# Mutating a minibinder against a Pseudomonadota thioredoxin

The binder covered a surface made mostly of loops, with a nonpolar middle and charged side chains around the edge. That surface belongs to a Pseudomonadota protein annotated as a thiol-disulfide isomerase or thioredoxin.

Target sequence: MKKIKFSYFVIALPLLFASPSFAEHLERASSSCHLTTLDGQPTYDLQELKGKVVYMDFWASWCPPCIKSFPFLNQLEQDLKDEGLHVVGINLDEKVTDAQEFLAKNPVDFSIVADPSKQCAKVFELMAMPTSYLIDRNGNIRHVHQGFRSGESEELRALITQLLKE

Starting binder, 84 residues: MSEEEKEFLKEKYKKEVEELIEAIEKLLEKLVDEKEKEIFKAEFREFAERASADEDLDLEDYENLYYQLKFLLERVEESIKENQ

A model of the two together, with the target as the first chain:
């Protein structure tokens, strides 16, 4: 009768590499996404937003549904910035002057930046406009919101409030 | 806005959405990269199915679809141009 001793060689070297999904969205974006001010000056890197909940809104001045969200975004910024929310509008106008003229007539309370190379839109896999990305404190995309209807603001606020509590 | 004005704008956007859908369908077949083509087809299908849903679509629905499809068309055109 052979007795086979099982060795304690079960080295689970657990390659726990688990999909790298959770902390990587903003890290991957920051290497290719170079945001500017509307007048083309350097601005913050997206990695600097870690620790905040980010509401990232892609917009253009020629996109009326994109603009319909602005009163809601102003209210979010006013109400929740001290709770750790950062609202950012990423402009995609071909002519930056079109965005500047729009904002001169329609000032906003949230951060406005530009994606002149369209690389941020590409990295975030922007399929359509309007689109917003709700990003948690760890830099993970938790919600992608396509379109904007005037009745959706309460649901979006509830999601943001939940993420702020995490 | 009056109900007549809303209905007029809704019909205008509906026609424009239908025209964009037709234009995008034609352009998708011109894409060379099969992986990119399937990605664009999946995005397009999402919006096209919304446009033909059994639900009554309102003015906001058609306006959103119009600008969503307009952006998709521009991306498909840009991809075709870059691969020329």
């Amino acid at each position: 009768m052979k007795k086979i001793k099982f060795s304690y060689f079960v080295i689970a070297l657990p390659l726990l590499f688990a999909s790298p999904s959770f902390a990587e969205h903003l890290e991957r974006a920051s290497s290719s996404c170079h945001l500017t001010t509307l007048d083309g000056q350097p601005t913050y890197d997206l990695q600097e937003l870690k620790g905040k909940v980010v509401y990232m809104d892609f917009w253009a001045s020629w996109c009326p549904p994109c603009i319909k969200s602005f009163p809601f975004l102003n209210q979010l910024e006013q109400d929740l910035k001290d709770e750790g929310l950062h609202v950012v509008g990423i402009n995609l106008d071909e002519k930056v002057t079109d965005a500047q003229e729009f904002l001169a007539k329609n000032p906003v309370d949230f951060s406005i930046v530009a994606d002149p190379s369209k690389q941020c839109a590409k990295v975030f896999e922007l399929m359509a406009m309007p689109t917003s990305y709700l990003i948690d404190r760890n830099g993970n995309i938790r919600h992608v919101h396509q379109g904007f209807r005037s009745g959706e603001s309460e649901e979006l606020r509830a999601l943001i409030t939940q993420l702020l509590k995490e | 806005m009056s109900e007549e004005e809303k209905e007029f704008l809704k019909e205008k956007y509906k026609k424009e959405v239908e025209e964009l859908i037709e234009a995008i369908e034609k352009l998708l077949e011109k894409l060379v990269d099969e992986k990119e083509k399937e990605i664009f087809k999946a995005e397009f299908r999402e919006f096209a199915e919304r446009a033909s849903a059994d639900e009554d679509l309102d003015l906001e629905d058609y306006e959103n679809l119009y600008y969503q499809l307009k952006f998709l068309l521009e991306r498909v055109e840009e991809s075709i141009k870059e691969n020329q």

All structures and binding effects here came from computation, not experiment. In each round, a script mutated the parent sequence, the leading design at that point, and the variant was compared with it. Binder helices 2 and 3 supplied most of the contacts.

## Round 1: E60L

Binder E60, in helix 3, formed salt bridges with target K68 and R149. With leucine there, the variant scored below the parent and was dropped. It could not be placed reliably on the target; a long, greasy side chain may sit poorly between those charges.

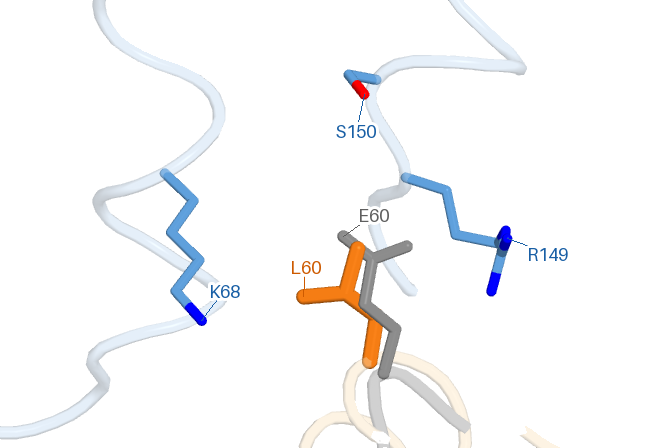
E60L near target K68 and R149, with the old side chain gray, the new one orange and target residues blue. Each close-up shows one of several predicted models, with close polar atoms joined by dashes; the text counts only contacts that most of the models share.

## Round 2: E43L + D61E

Binder E43, in helix 2, lay against target M127, and D61, in helix 3, paired with target R149. The predicted effect was neutral, and neither mutation was kept. Both contacts survived. Binder I39 and F40 gained packing against target M127 while R75 let go of it, perhaps an even trade.

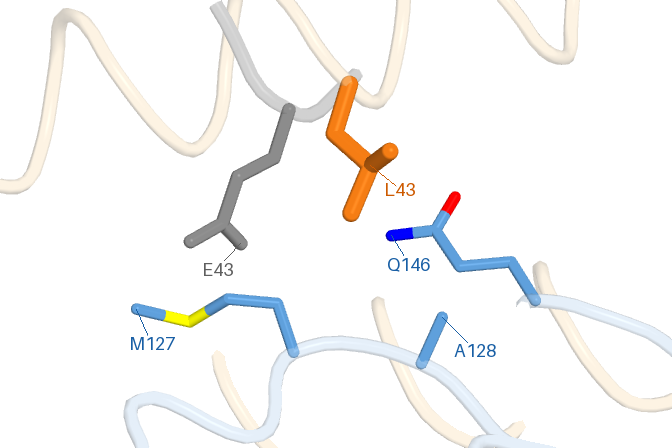
E43L beside target M127, A128 and Q146.

## Round 3: E43L + E60P

These mutations replaced the glutamates facing target M127 and target K68 and R149. The variant scored level with the parent, which stayed. L43 and F40 met target M127, R75 lost its hydrogen bond there, and P60 only grazed target R149. The salt bridges at 60 were apparently dispensable in this combination.

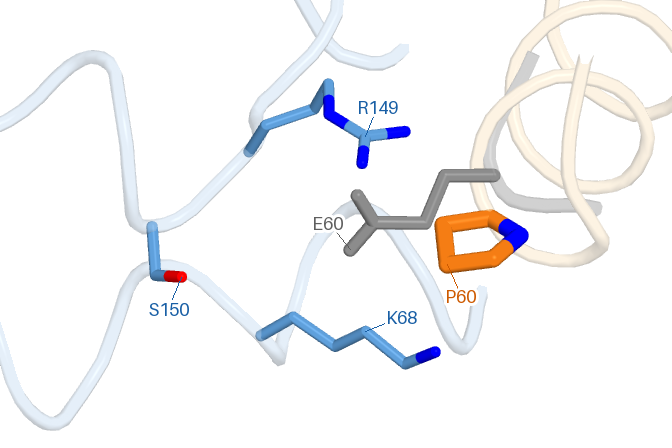
E60P near target K68 and R149.

## Round 4: E43L + F71Y

Binder E43 touched target M127, while F71, in helix 3, lay across target L126 through M129. The pair was computed to be favorable and entered the parent sequence. Y71 covered the same stretch, L43 and F40 contacted target M127, and R75 again lost its hydrogen bond. Since E43L had appeared in two neutral variants, the tyrosine was the likelier contributor.

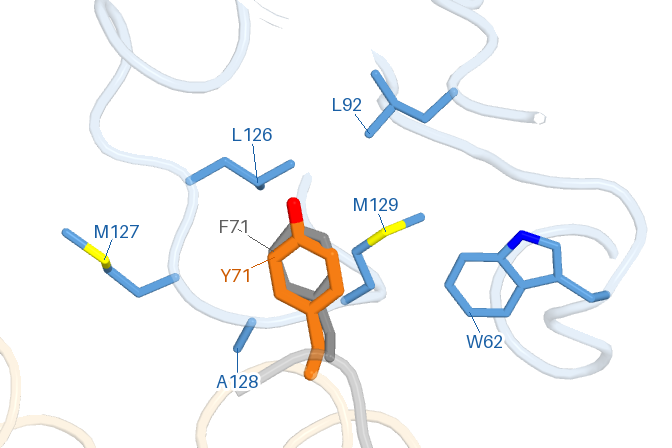
F71Y among target W62, L92 and L126 through M129.

## Round 5: I39V + N64Y

Binder I39, in helix 2, brushed target E125 and M127; N64, in helix 3, hydrogen-bonded to the backbone of target F148. The predicted effect was negative, so both were discarded. V39 only skimmed target M127, while Y64 reached target W62 through P65 and the M129 backbone. The binder shifted, possibly to fit the ring, and salt bridges from D58 and E60 broke.

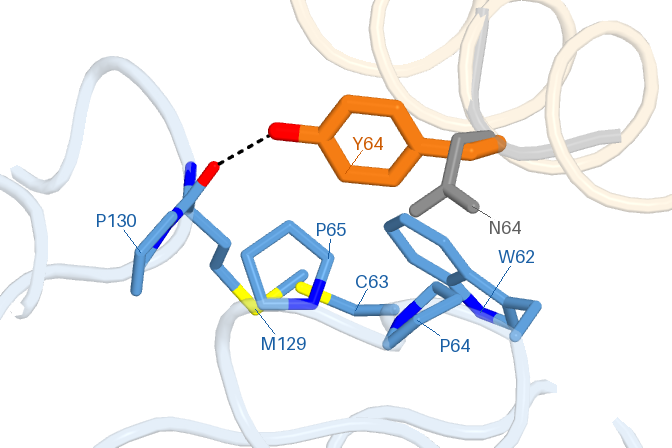
N64Y near target W62 through P65 and M129, with the old binder laid onto the new pose.

## Round 6: L72V

Binder L72, in helix 3, shared a backbone hydrogen bond with target M127. Valine scored far below the parent and was not retained. The binder moved, the bond disappeared and V72 hardly reached target M127. Branching close to the backbone may have hindered the helix's approach to this loop.

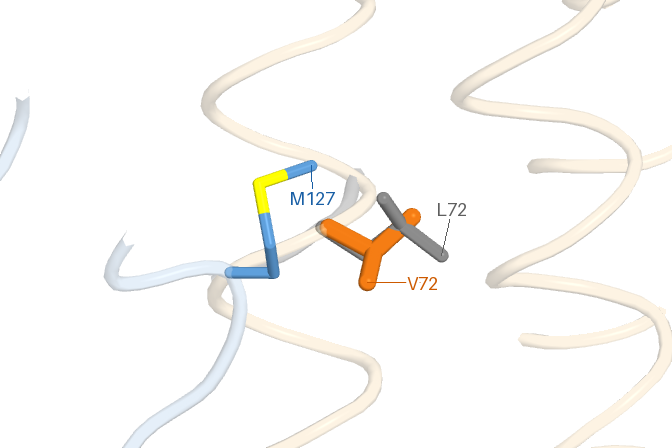
L72V beside target M127, with the old binder laid onto the new pose.

## Round 7: Y71F

Binder Y71 rested on target L126 through M129. Restoring phenylalanine was computed to be unfavorable, and tyrosine stayed. This isolated a benefit from the hydroxyl, although the contacts did not explain it: both rings touched the same residues.

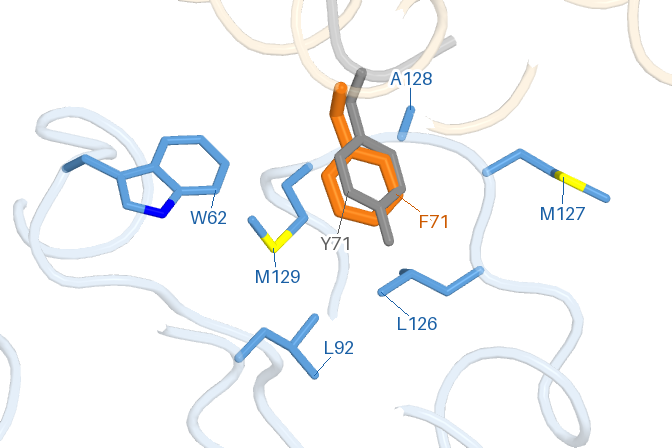
Y71F among target W62, L92 and L126 through M129.

## Round 8: Q68R

Binder Q68, in helix 3, made a backbone hydrogen bond with target M129. The arginine variant scored below the parent and was set aside. R68 kept that bond, touched target A128 and added hydrogen bonds to target Q146 and the P130 backbone, while R75 left target M127. The cost of burying a charge may have outweighed the new bonds.

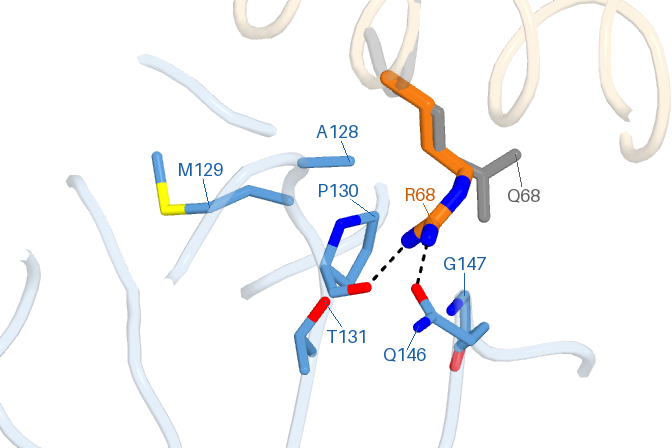
Q68R near target A128, M129, P130 and Q146.

## Round 9: I39R

Binder I39 made only glancing contact with target E125 and M127. The predicted effect of arginine was strongly positive, and it joined the parent sequence. R39 lay along both residues and formed a salt bridge with target E125, though R75 lost its packing against target M127. Arginine probably supplied the reach and complementary charge that isoleucine lacked.

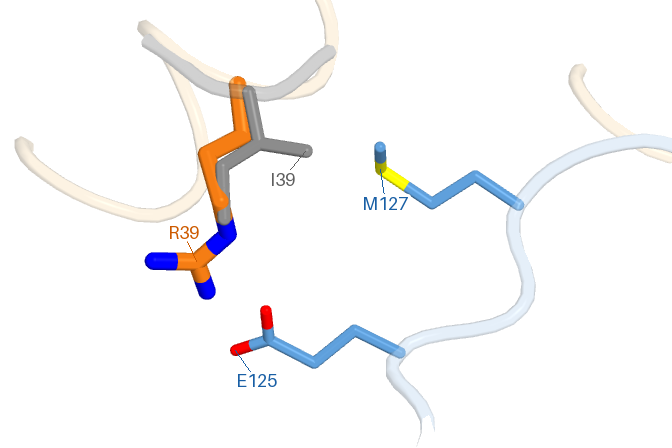
I39R beside target E125 and M127.

## Round 10: E63Q

Binder E63, in helix 3, leaned on target P65 and paired with target K68. Glutamine was computed to be unfavorable and was dropped. Q63 made only a hydrogen bond to target K68. Because the side chains are similar in size, the missing charge was the likely cause.

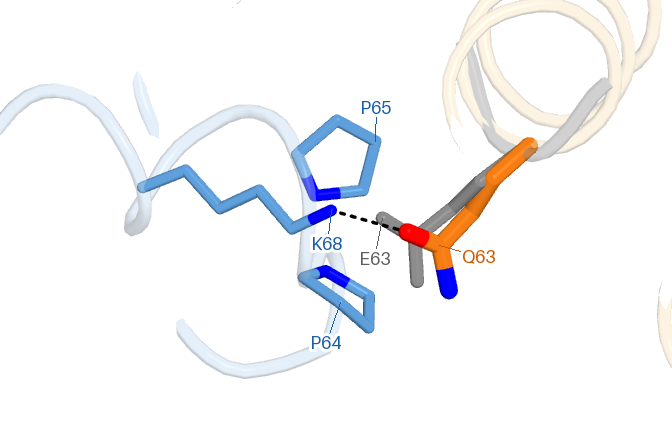
E63Q near target P64, P65 and K68.

## Round 11: E82D

Binder E82, at the end of helix 3, formed a salt bridge with target K122. Aspartate scored about even with the parent, which was retained. The shorter D82 held no lasting contact, suggesting that this peripheral bridge contributed little.

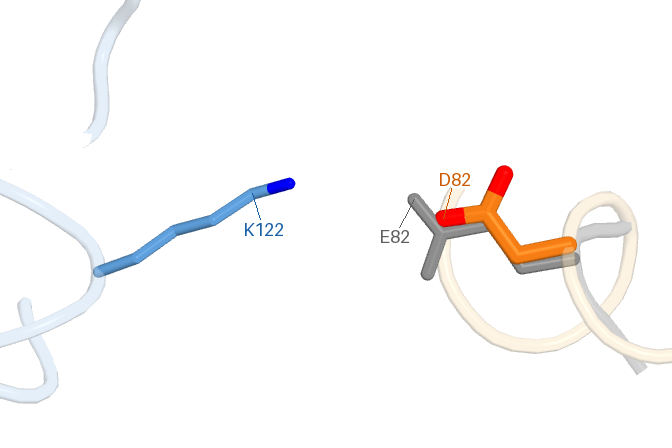
E82D near target K122.

## Round 12: Y67L + Y71I

In helix 3, binder Y67 covered target W62 through P65, and Y71 covered target L126 through M129. The double mutant scored far below the parent and was discarded. No dependable binding mode emerged. Smaller aliphatic side chains probably could not replace the broad rings, though the two losses could not be separated.

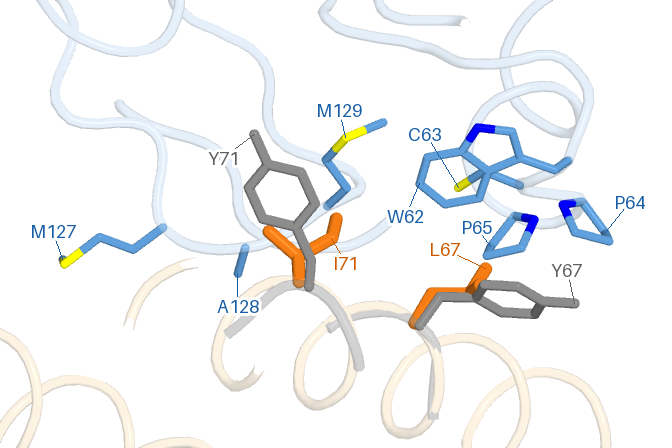
Y67L + Y71I near target W62 through P65 and M127 through M129, with the variant laid onto the earlier pose.

## Round 13: E63Y

Binder E63 still contacted target P65 and K68. For tyrosine, the predicted effect was strongly negative, so glutamate remained. Y63 lay against target P64 and P65 but no longer engaged K68. As with glutamine, losing the charge probably hurt, and the added bulk may have compounded it.

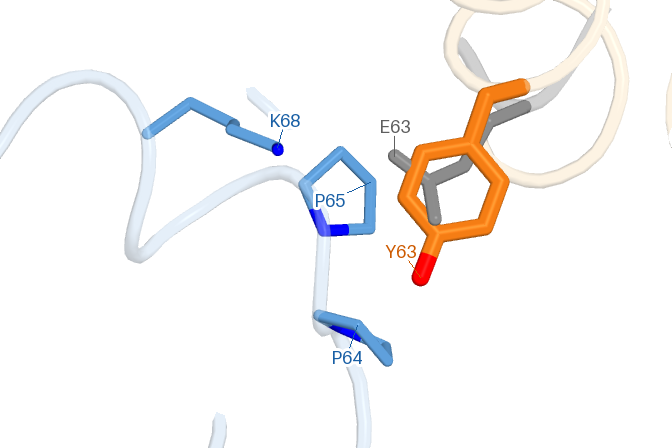
E63Y near target P64, P65 and K68.

## Round 14: N64M + Q68L + R75V

Along helix 3, binder N64 bonded to the target F148 backbone, Q68 contacted target A128 and M129, and R75 skimmed target L126 and M127. The set was computed to be neutral and was not adopted. M64 lay over target G147 through R149, L68 met target M129, P130, Q146 and G147, and V75 stayed marginal. Added packing may have offset the hydrogen bonds lost from positions 64 and 60.

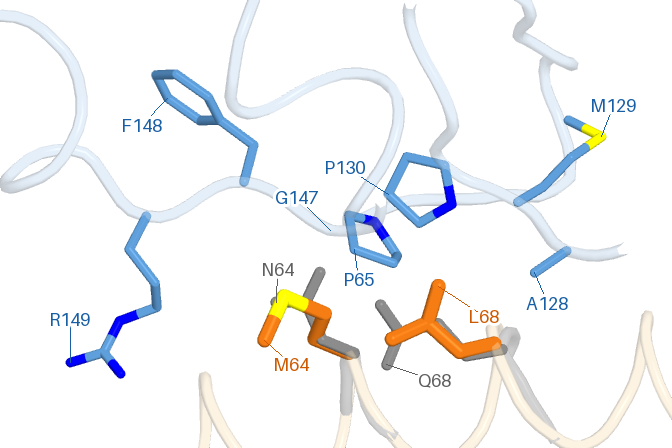
N64M + Q68L near target M129, P130 and G147 through R149, with the old binder laid onto the new pose.

## Round 15: E60D + Q68L + L72H

Binder E60 engaged target R149 and S150, Q68 touched target A128 and M129, and L72 held target M127. This variant scored above the parent and replaced it. D60 paired with target K68, L68 nestled against target M129, P130, Q146 and G147, and H72 hydrogen-bonded to the target M127 backbone. Binder L43, F47 and R50 also reached target Q146. A closer fit there may have helped, but no single mutation could be credited.

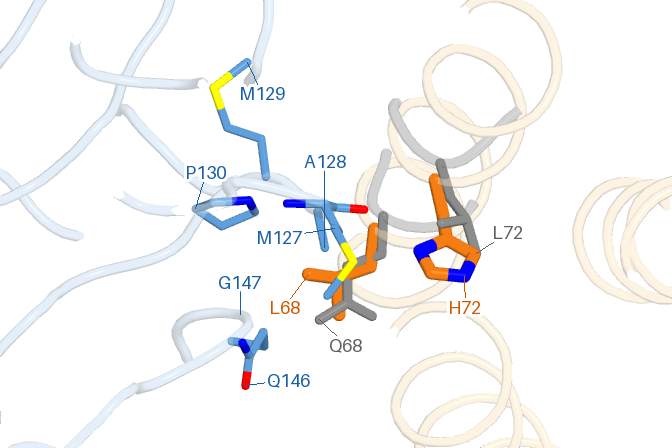
Q68L + L72H near target M127 through P130, Q146 and G147.

## Round 16: D61E + H72V

Binder D61 paired with target R149, and H72 bonded to the target M127 backbone. The predicted effect was negative, leaving the parent unchanged. E61 kept its bridge, but V72 touched target A128 in place of M127, and binder R50, D58 and L68 each lost a contact. Given round 6, valine was the likelier culprit.

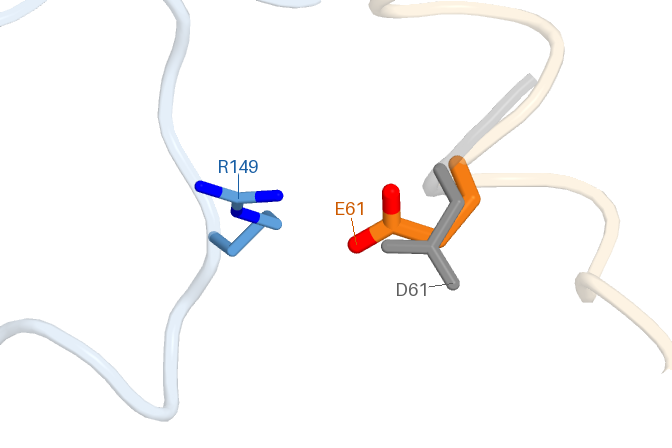
D61E beside target R149.

## Round 17: E3P + N64M

Binder E3, in helix 1, had no persistent target contact, while N64 bonded to the target F148 backbone. The variant scored much like the parent and was not kept. P3 stayed clear of the target, and M64 met target P65, P130, G147 and F148. That packing perhaps balanced the lost hydrogen bond and the contacts lost from binder D58 to target R149 and Y67 to target W62.

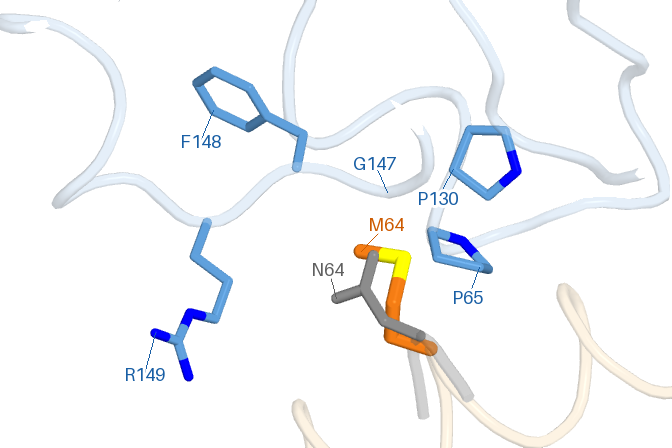
N64M near target P65, P130, G147 and F148.

## The resulting design

The round 15 variant was the overall best. It carried I39R + E43L + E60D + Q68L + F71Y + L72H and scored far above the starting binder, with a confidently modelled interface.

Final sequence: MSEEEKEFLKEKYKKEVEELIEAIEKLLEKLVDEKEKERFKALFREFAERASADEDLDLDDYENLYYLLKYHLERVEESIKENQ

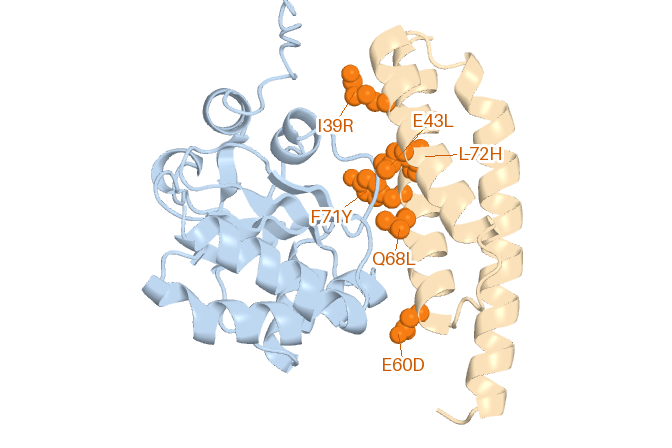
The final complex, with the target pale blue, the binder pale orange and the side chains that differ from the start as orange spheres.

## What this target wants

The predictions favored an aromatic center, with binder Y67 over target W62 through P65 and Y71 over target L126 through M129. At 71, tyrosine beat phenylalanine. Nonpolar F40, L43, F47 and L68 filled in around target M127 through P130 and Q146, though their individual contributions were not isolated. Position 72 suited leucine or histidine, both of which preserved a hydrogen bond to the target M127 backbone.

At the rim, the predictions favored a long, positive side chain at binder 39, facing target E125, and a negative one at 63, facing target K68. Binder D58, D60 and D61 supplied further acidic partners for target K68 and R149, while the bridge from 82 mattered little. Position 64 tolerated asparagine or methionine.

The computed results argued against replacing both central rings with aliphatic residues, removing the charge at 63, or placing leucine at 60, arginine at 68 or valine at 72. Tyrosine at 64 was also suspect, although it was only tried alongside I39V.